The target is a helix-turn-helix protein from Oscillospiraceae: MRAYLVELRKKHDLSQQDVADYVGISRQYYNAIENGIRQKKMDVTLITKFADLFKTSLQRICDAESEWQDENQ

The starting binder is an antibody Fv: VH: EVKLVESGGGLVAPGGSLKLSCAASGFTSSNYMESWVRQTPEKRLEWVAYIFGQFNLIYYPDTVKGRFTISRDNAKNTLYLQMSSLKSEDTAIYYCIRTRGNDTYWGQGTTLTVSS VL: DVLMTQTPLSLPVSLGDQASISCRSSQTLEEFDGENVLEWYLQKPGQSPKLLIYRAKNRASGVPDRFSGSGSGTDFTLKISRVEAEDLGVYYCFQLLYIELTFGGGTKLEIK

Here is the predicted structure of the unmutated complex.
Amino acid sequence: MRAYLVELRKKHDLSQQDVADYVGISRQYYNAIENGIRQKKMDVTLITKFADLFKTSLQRICDAESEWQDENQ
Amino acid sequence: EVKLVESGGGLVAPGGSLKLSCAASGFTSSNYMESWVRQTPEKRLEWVAYIFGQFNLIYYPDTVKGRFTISRDNAKNTLYLQMSSLKSEDTAIYYCIRTRGNDTYWGQGTTLTVSS
Amino acid sequence: DVLMTQTPLSLPVSLGDQASISCRSSQTLEEFDGENVLEWYLQKPGQSPKLLIYRAKNRASGVPDRFSGSGSGTDFTLKISRVEAEDLGVYYCFQLLYIELTFGGGTKLEIK
Repeated sequence: MRAYLVELRKKHDLSQQDVADYVGISRQYYNAIENGIRQKKMDVTLITKFADLFKTSLQRICDAESEWQDENQ
Repeated sequence: EVKLVESGGGLVAPGGSLKLSCAASGFTSSNYMESWVRQTPEKRLEWVAYIFGQFNLIYYPDTVKGRFTISRDNAKNTLYLQMSSLKSEDTAIYYCIRTRGNDTYWGQGTTLTVSS
Repeated sequence: DVLMTQTPLSLPVSLGDQASISCRSSQTLEEFDGENVLEWYLQKPGQSPKLLIYRAKNRASGVPDRFSGSGSGTDFTLKISRVEAEDLGVYYCFQLLYIELTFGGGTKLEIK
């Protein structure tokens, strides 16, 4: 599970569908990303859109994803 | 002790090409944003490229896009900047930077002069 | 593009004076959690820039407490409570919230 994505989404009071709509994917695919099943190598476009949606820096998203990968690889 | 050392600067004619290198040593991790920043003769600082190598996430501002290429060699722990179609406004000291969280490390810089 | 405007361009001082440097951004630097993604750097003659302040108000390691950062949103200030000779050089503000990373134009702190 990518806890950092769950935390960011909840801090913005967004549903999984809201995030999926913003980044241009299905809710089911986004749920799989959140649960660590998809995007084991996170796509650059998704990283960029997450930073924009959650009003944070590319560095902060990349640092969080790096931490998740270190724990789950 | 962590260290970043740039090399490859020199004098180049307009339209020429040059490749800069930045050797990293002493770092226990490689999960950094790696960057090239230049300082013009007027003392302006400009971020001219960055890479998150883990994600192959690369950015160039419009001033250098299409002319500069940032890359890295993981085995050599070395960052590169390939520059082509050089212009007089590219004359600057080029610094190599590593950033993670609140930690930022700068090299000493290498000088590129573009002059006819 | 996020434009970073520093004032003044040159700040002549006597040793022991207070100094104040302003940085304004064309867009807010405030993150979702209220933190401001703005840094201050000092470049002493012949050296690389060195980080003084991160997240607008936090001193980097080894930075004396006479340096303080303040401000939020688009307006930021660096203050030096009592200028020493080692503080002379060029000060830069820098934003790293947006995809394009941008510096202010610099403020030269010099002895009058």

The site centres on the target's helix from Leu58 to Asp70 and the preceding loop, flanked by Val44 and Ile47 and by Leu8, Lys11 and His12. Binder residues carry VH or VL and are numbered sequentially along each chain; unprefixed residues are the target's. All structures and outcomes are computed, with no experiment behind them. Each step modifies the best design so far, the parent, and only improvements are kept.

Step 1, VH Phe52Thr/Asn56Tyr, is predicted to strongly disfavor complex formation. The VH Phe52 ring lies against Leu58, Gln59 and Cys62, whereas threonine reaches only Cys62. VH Gln54 also loses its hydrogen bond to Ser66. VH position 56 only grazes Val44 either way, so the missing ring is the more visible suspect.

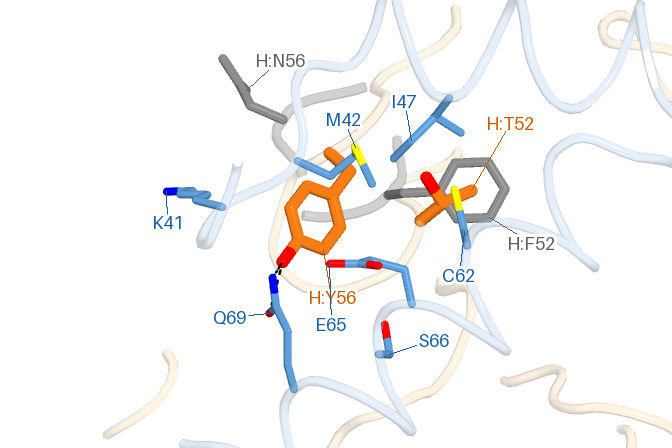
VH Phe52Thr/Asn56Tyr near Ile47, Cys62 and Ser66, with old side chains gray, new ones orange and target residues blue. The close-ups each come from a single predicted structure, whose polar contacts are dashed; the text counts only contacts that most of the models share.

Under VH Phe52Val with VL Leu97His, predicted binding is worse. Valine is hydrophobic, yet it too keeps only Cys62, suggesting that reach matters here. Meanwhile, the histidine gives up the leucine's packing against Thr56.

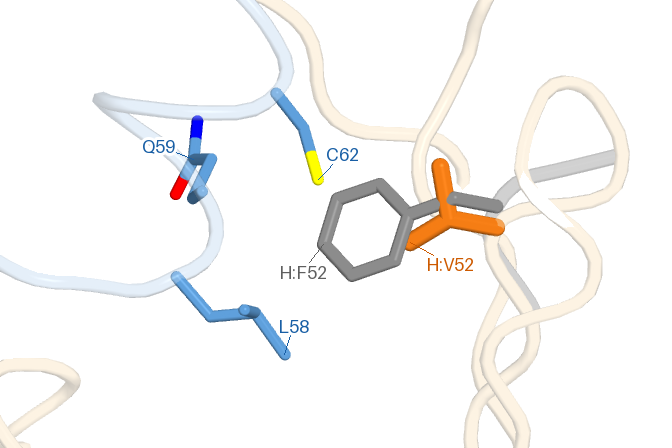
VH Phe52Val beside Leu58, Gln59 and Cys62.

Against the parent, VH Leu57Ala with VL Phe32Pro is expected to lose on binding. Alanine keeps Val44 but no longer reaches Ile47 or Leu58. VL Phe32 spans Leu8, Lys11, His12, Lys55, Thr56 and Arg60, of which proline retains only Lys55. Both swaps probably leave less surface buried.

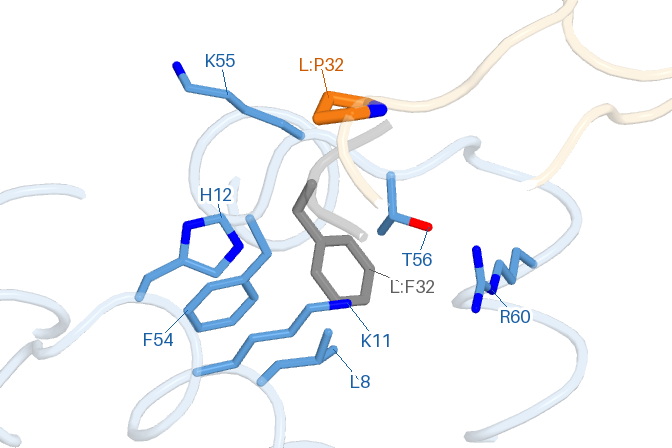
VL Phe32Pro among Leu8, Lys11, His12 and Lys55.

With VH Leu57Phe/Thr99Trp, the modelled binder holds the target less tightly. Though larger than leucine, phenylalanine loses Ile47 while keeping Val44 and Leu58, so shape may count for more than bulk on this hydrophobic patch. The tryptophan merely brushes Gln59, as the threonine does.

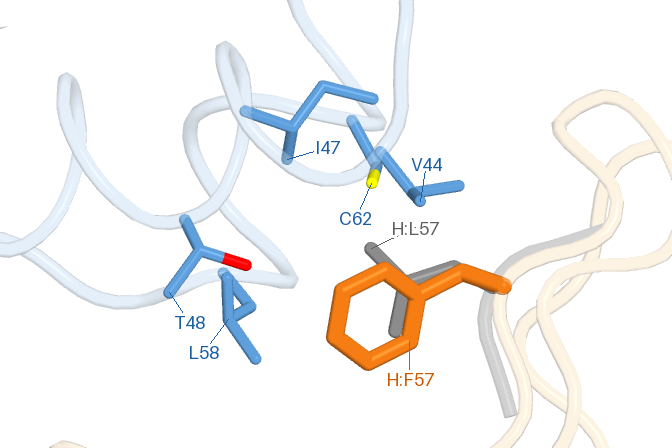
VH Leu57Phe facing Val44, Ile47 and Leu58.

According to the prediction, step 5, VH Phe55Asn with VL Asp33Glu, binds far worse than the parent. VH Phe55 covers Ile47, Cys62 and Glu65, while the small, polar asparagine finds no lasting contact. The glutamate keeps the Arg60 salt bridge and adds one to Lys11, apparently too little compensation.

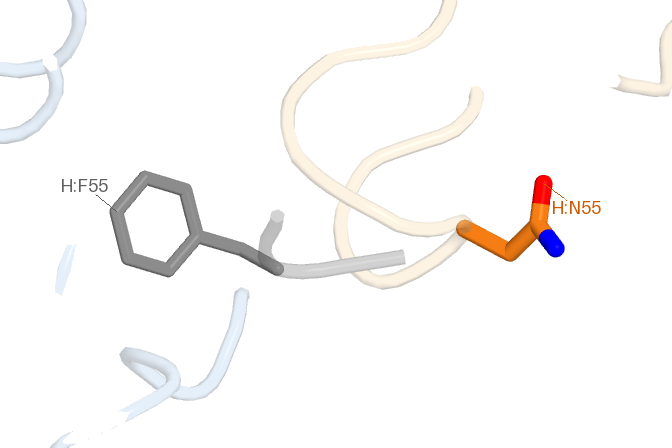
VH Phe55Asn, with the old binder overlaid on the new pose.

VH Asn56Tyr/Arg100Asn/Gly101His with VL Glu31Asn is computed to strongly disfavor the complex. No reliable pose emerges, so the new contacts are unknown. In the parent, VL Glu31 hydrogen-bonds to Thr56 and pairs with Arg60, and the VH Gly101 backbone bonds to Asp63. Disturbing these could contribute.

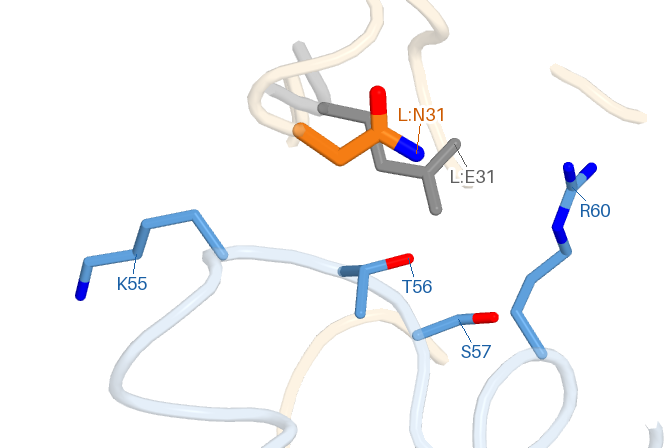
VL Glu31Asn near Thr56, Ser57 and Arg60.

Under VH Phe52Ala with VL Leu97Thr, modelled binding is worse. Alanine's methyl group holds none of the ring's contacts, and the threonine only skims Ser57 instead of resting on Thr56. VL Glu31 gains a hydrogen bond to Ser57, which does not seem to offset the lost packing.

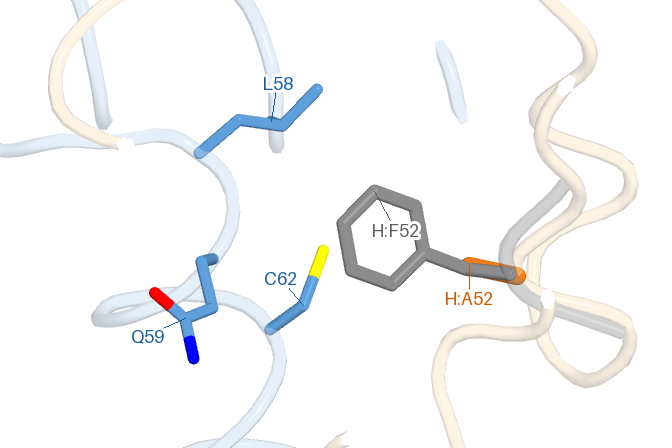
VH Phe52Ala beside Leu58, Gln59 and Cys62.

Against the parent, VH Met33Asp/Arg100Asn loses heavily on predicted binding. Both original residues touch the target only lightly, and the variant cannot be placed with confidence, so contacts do not explain this. Possibly, adding negative charge and removing positive charge suits a helix bearing Asp63, Glu67 and Asp70 poorly.

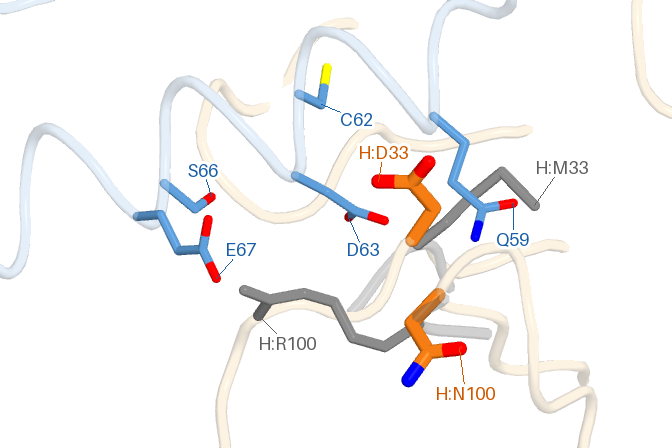
VH Met33Asp/Arg100Asn overlaid on the parent's pose, near Gln59, Asp63 and Glu67.

With VH Asn31Lys and VL Ile99Val, step 9 is predicted to bind more tightly. The asparagine hardly reaches Ser66 and Asp70, but the longer, positive lysine lies against Ser66 and forms a salt bridge with Asp70. The valine settles onto Leu58, which isoleucine only grazes. Either swap could be responsible, and both go forward in the new parent.

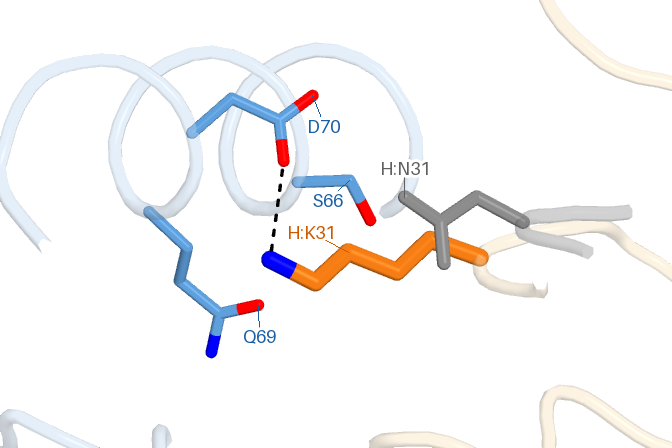
VH Asn31Lys near Ser66, Gln69 and Asp70.

The prediction has VH Met33Leu/Phe55Val binding far worse than this new parent. Both positions keep their partners: Gln59 for leucine, and Ile47, Cys62 and Glu65 for valine. However, VH Phe52 comes off Leu58 and Gln59, and VH Lys31 stops packing against Ser66, suggesting a change in how the loops sit.

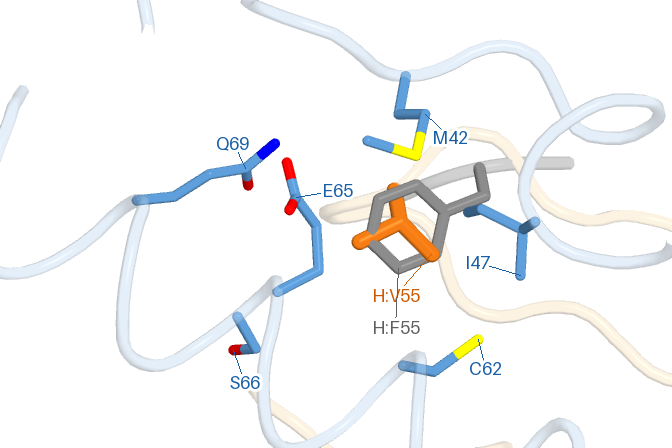
VH Phe55Val facing Ile47, Cys62 and Glu65.

VH Arg100Ser with VL Glu31Asn/Phe32Trp/Asp33Arg is expected to strongly disfavor complex formation. There is no trustworthy pose to inspect. The swaps remove the acidic side chains that pair with Arg60 and introduce an arginine that may repel it. They also remove the salt bridge from VH Arg100 to Asp70 seen in this parent.

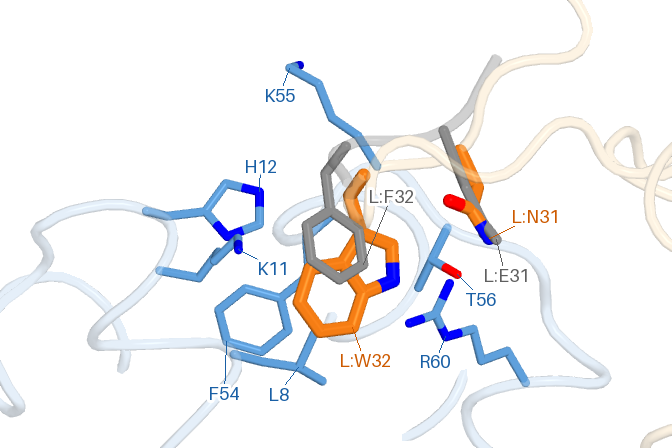
VL Glu31Asn/Phe32Trp overlaid on the parent's pose, near Lys11, Thr56 and Arg60.

Under VH Gln54Phe/Phe55Glu/Gly101Ile with VL Asp33Asn, computed binding is far worse. The new phenylalanine trades a hydrogen bond to Ser66 for packing along Glu65, Ser66 and Gln69. The glutamate makes no stable contact, plausibly because it suits neither hydrophobic Ile47 nor acidic Glu65. Also gone are the VH Gly101 backbone bonds to Gln59 and Asp63, and the VL Asp33 salt bridge to Arg60.

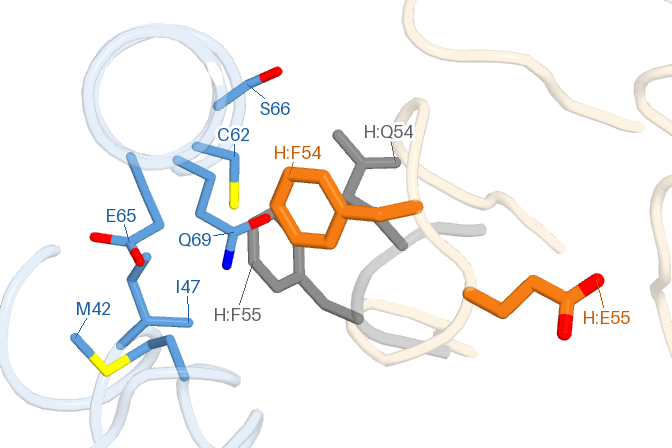
VH Gln54Phe/Phe55Glu near Ile47, Glu65, Ser66 and Gln69.

Against the parent, step 13, VH Gly101Glu with VL Phe32Tyr, is predicted to lose on binding. Tyrosine preserves the ring's contacts and adds a hydrogen bond to Arg60. The glutamate, however, loses glycine's backbone bonds to Gln59 and Asp63, and VH Arg100 stops pairing with Asp70. The cost therefore seems to lie on the VH side.

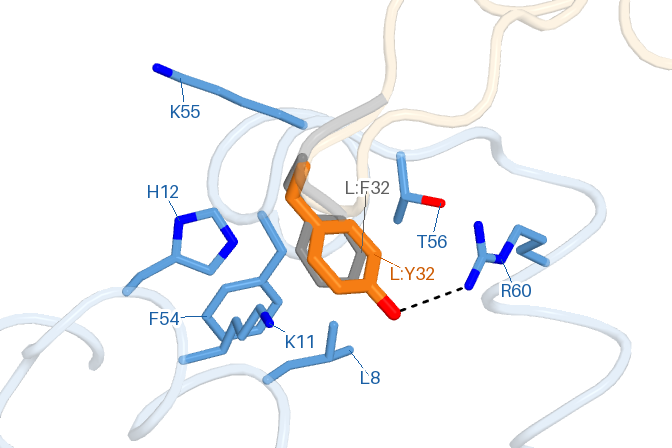
VL Phe32Tyr among Leu8, His12, Lys55 and Arg60.

With VH Phe55Lys/Thr99Leu/Arg100Tyr and VL Leu96Ser, the modelled binder holds on much less tightly. Lysine fails to engage the patch that VH Phe55 covers, and tyrosine exchanges the Asp70 salt bridge for contact with Asp63. The other swapped positions remain peripheral.

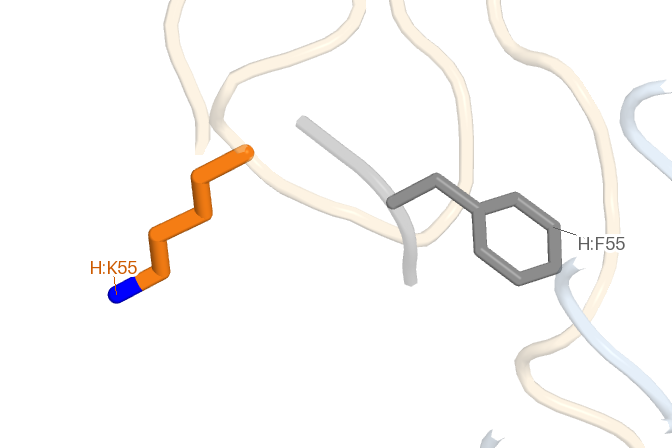
VH Phe55Lys, with the old binder overlaid on the new pose.

According to the prediction, VH Phe55Val/Arg100Thr binds worse than the parent. Valine touches Cys62, Glu65 and Ser66 but misses Ile47. Threonine, short and uncharged, cannot replace the salt bridge to Asp70, and the VH Gly101 backbone also lets go of Asp63.

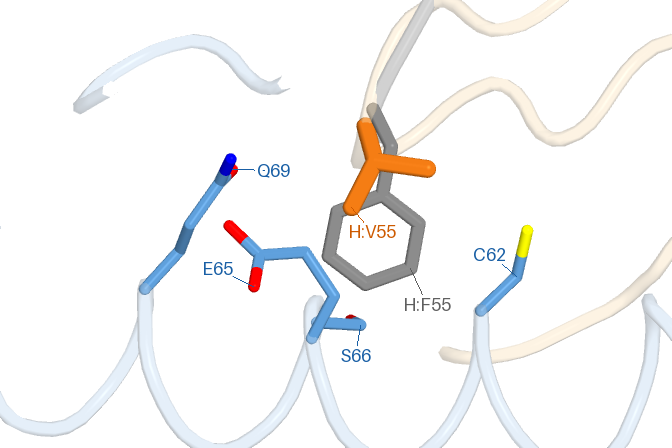
VH Phe55Val near Cys62, Glu65 and Ser66, with the old binder overlaid on the new pose.

VH Gln54Pro/Phe55Val is expected to disfavor the complex. Proline lacks glutamine's side-chain amide and loses the Ser66 hydrogen bond. Valine keeps the ring's partners here, but VH Phe52 slips off Leu58 and Gln59, as in step 10.

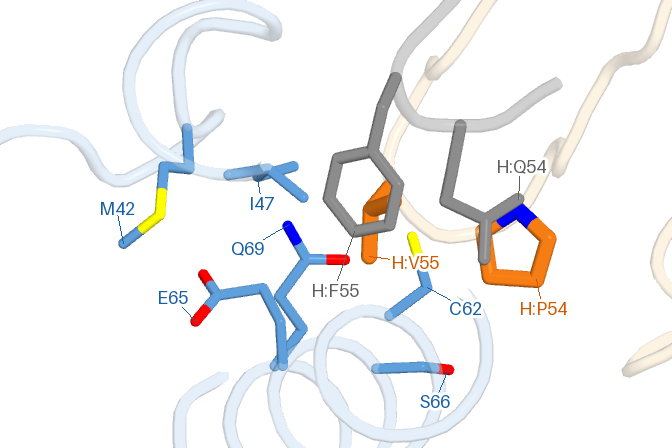
VH Gln54Pro/Phe55Val near Ile47, Cys62, Ser66 and Gln69.

Under VH Phe52Tyr/Arg100Thr/Gly101Glu with VL Phe32Tyr, predicted binding is better, and the swaps are kept. VH Tyr52 leaves Leu58 but lies against Gln59, Cys62 and Asp63, hydrogen-bonding to Asp63. VL Tyr32 again bonds to Arg60. The VH Arg100 salt bridge and VH Gly101 backbone bonds disappear, while VH Lys31 gains a hydrogen bond to Ser66 and a salt bridge to Glu67.

Only VH Phe52Tyr/Arg100Thr separates this variant from the losing step 13, so that pair makes the difference in this background. Plausibly the tyrosine takes over the bond to Asp63, though its effect is not isolated.

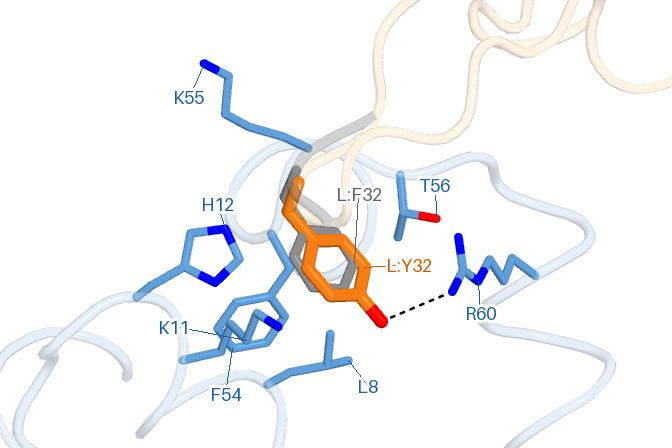
VL Phe32Tyr near Lys11, Lys55, Thr56 and Arg60.

The best design overall combines VH Asn31Lys/Phe52Tyr/Arg100Thr/Gly101Glu with VL Phe32Tyr/Ile99Val and is predicted to bind far better than the start: VH: EVKLVESGGGLVAPGGSLKLSCAASGFTSSKYMESWVRQTPEKRLEWVAYIYGQFNLIYYPDTVKGRFTISRDNAKNTLYLQMSSLKSEDTAIYYCIRTTENDTYWGQGTTLTVSS VL: DVLMTQTPLSLPVSLGDQASISCRSSQTLEEYDGENVLEWYLQKPGQSPKLLIYRAKNRASGVPDRFSGSGSGTDFTLKISRVEAEDLGVYYCFQLLYVELTFGGGTKLEIK

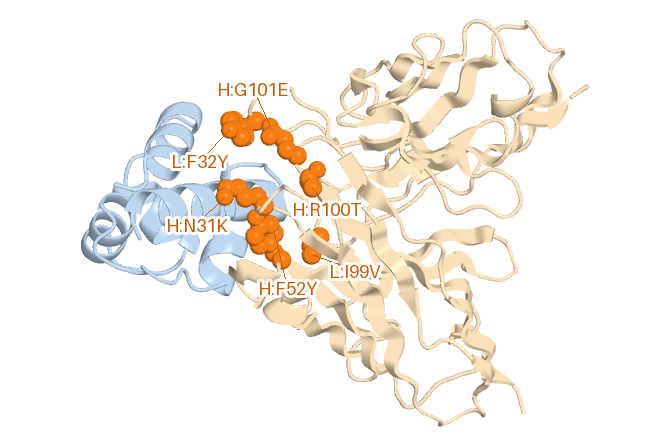
The final complex, with the target pale blue, the binder pale orange and side chains that differ from the start as orange spheres.

Since swaps always come in groups, what this target wants at each position is an inference. The predictions favor an aromatic and hydrophobic core: a ring at VH 52 against Gln59 and Cys62, with tyrosine also reaching Asp63; phenylalanine at VH 55 over Ile47 and Cys62; and leucine at VH 57 across Val44, Ile47 and Leu58. Phenylalanine or tyrosine at VL 32 covers the patch around Leu8, His12 and Lys55, while VL Leu97 and VL Val99 add packing at Thr56 and Leu58.

Around that core, they favor complementary charge: acids at VL 31 and 33 for Arg60, and lysine at VH 31 for Glu67 and Asp70. The contacts of VH 100 and 101 seem expendable when other residues engage the same acidic stretch. The predictions argue against shrinking the rings, putting polar or charged side chains at VH 55, and removing the negative charge facing Arg60.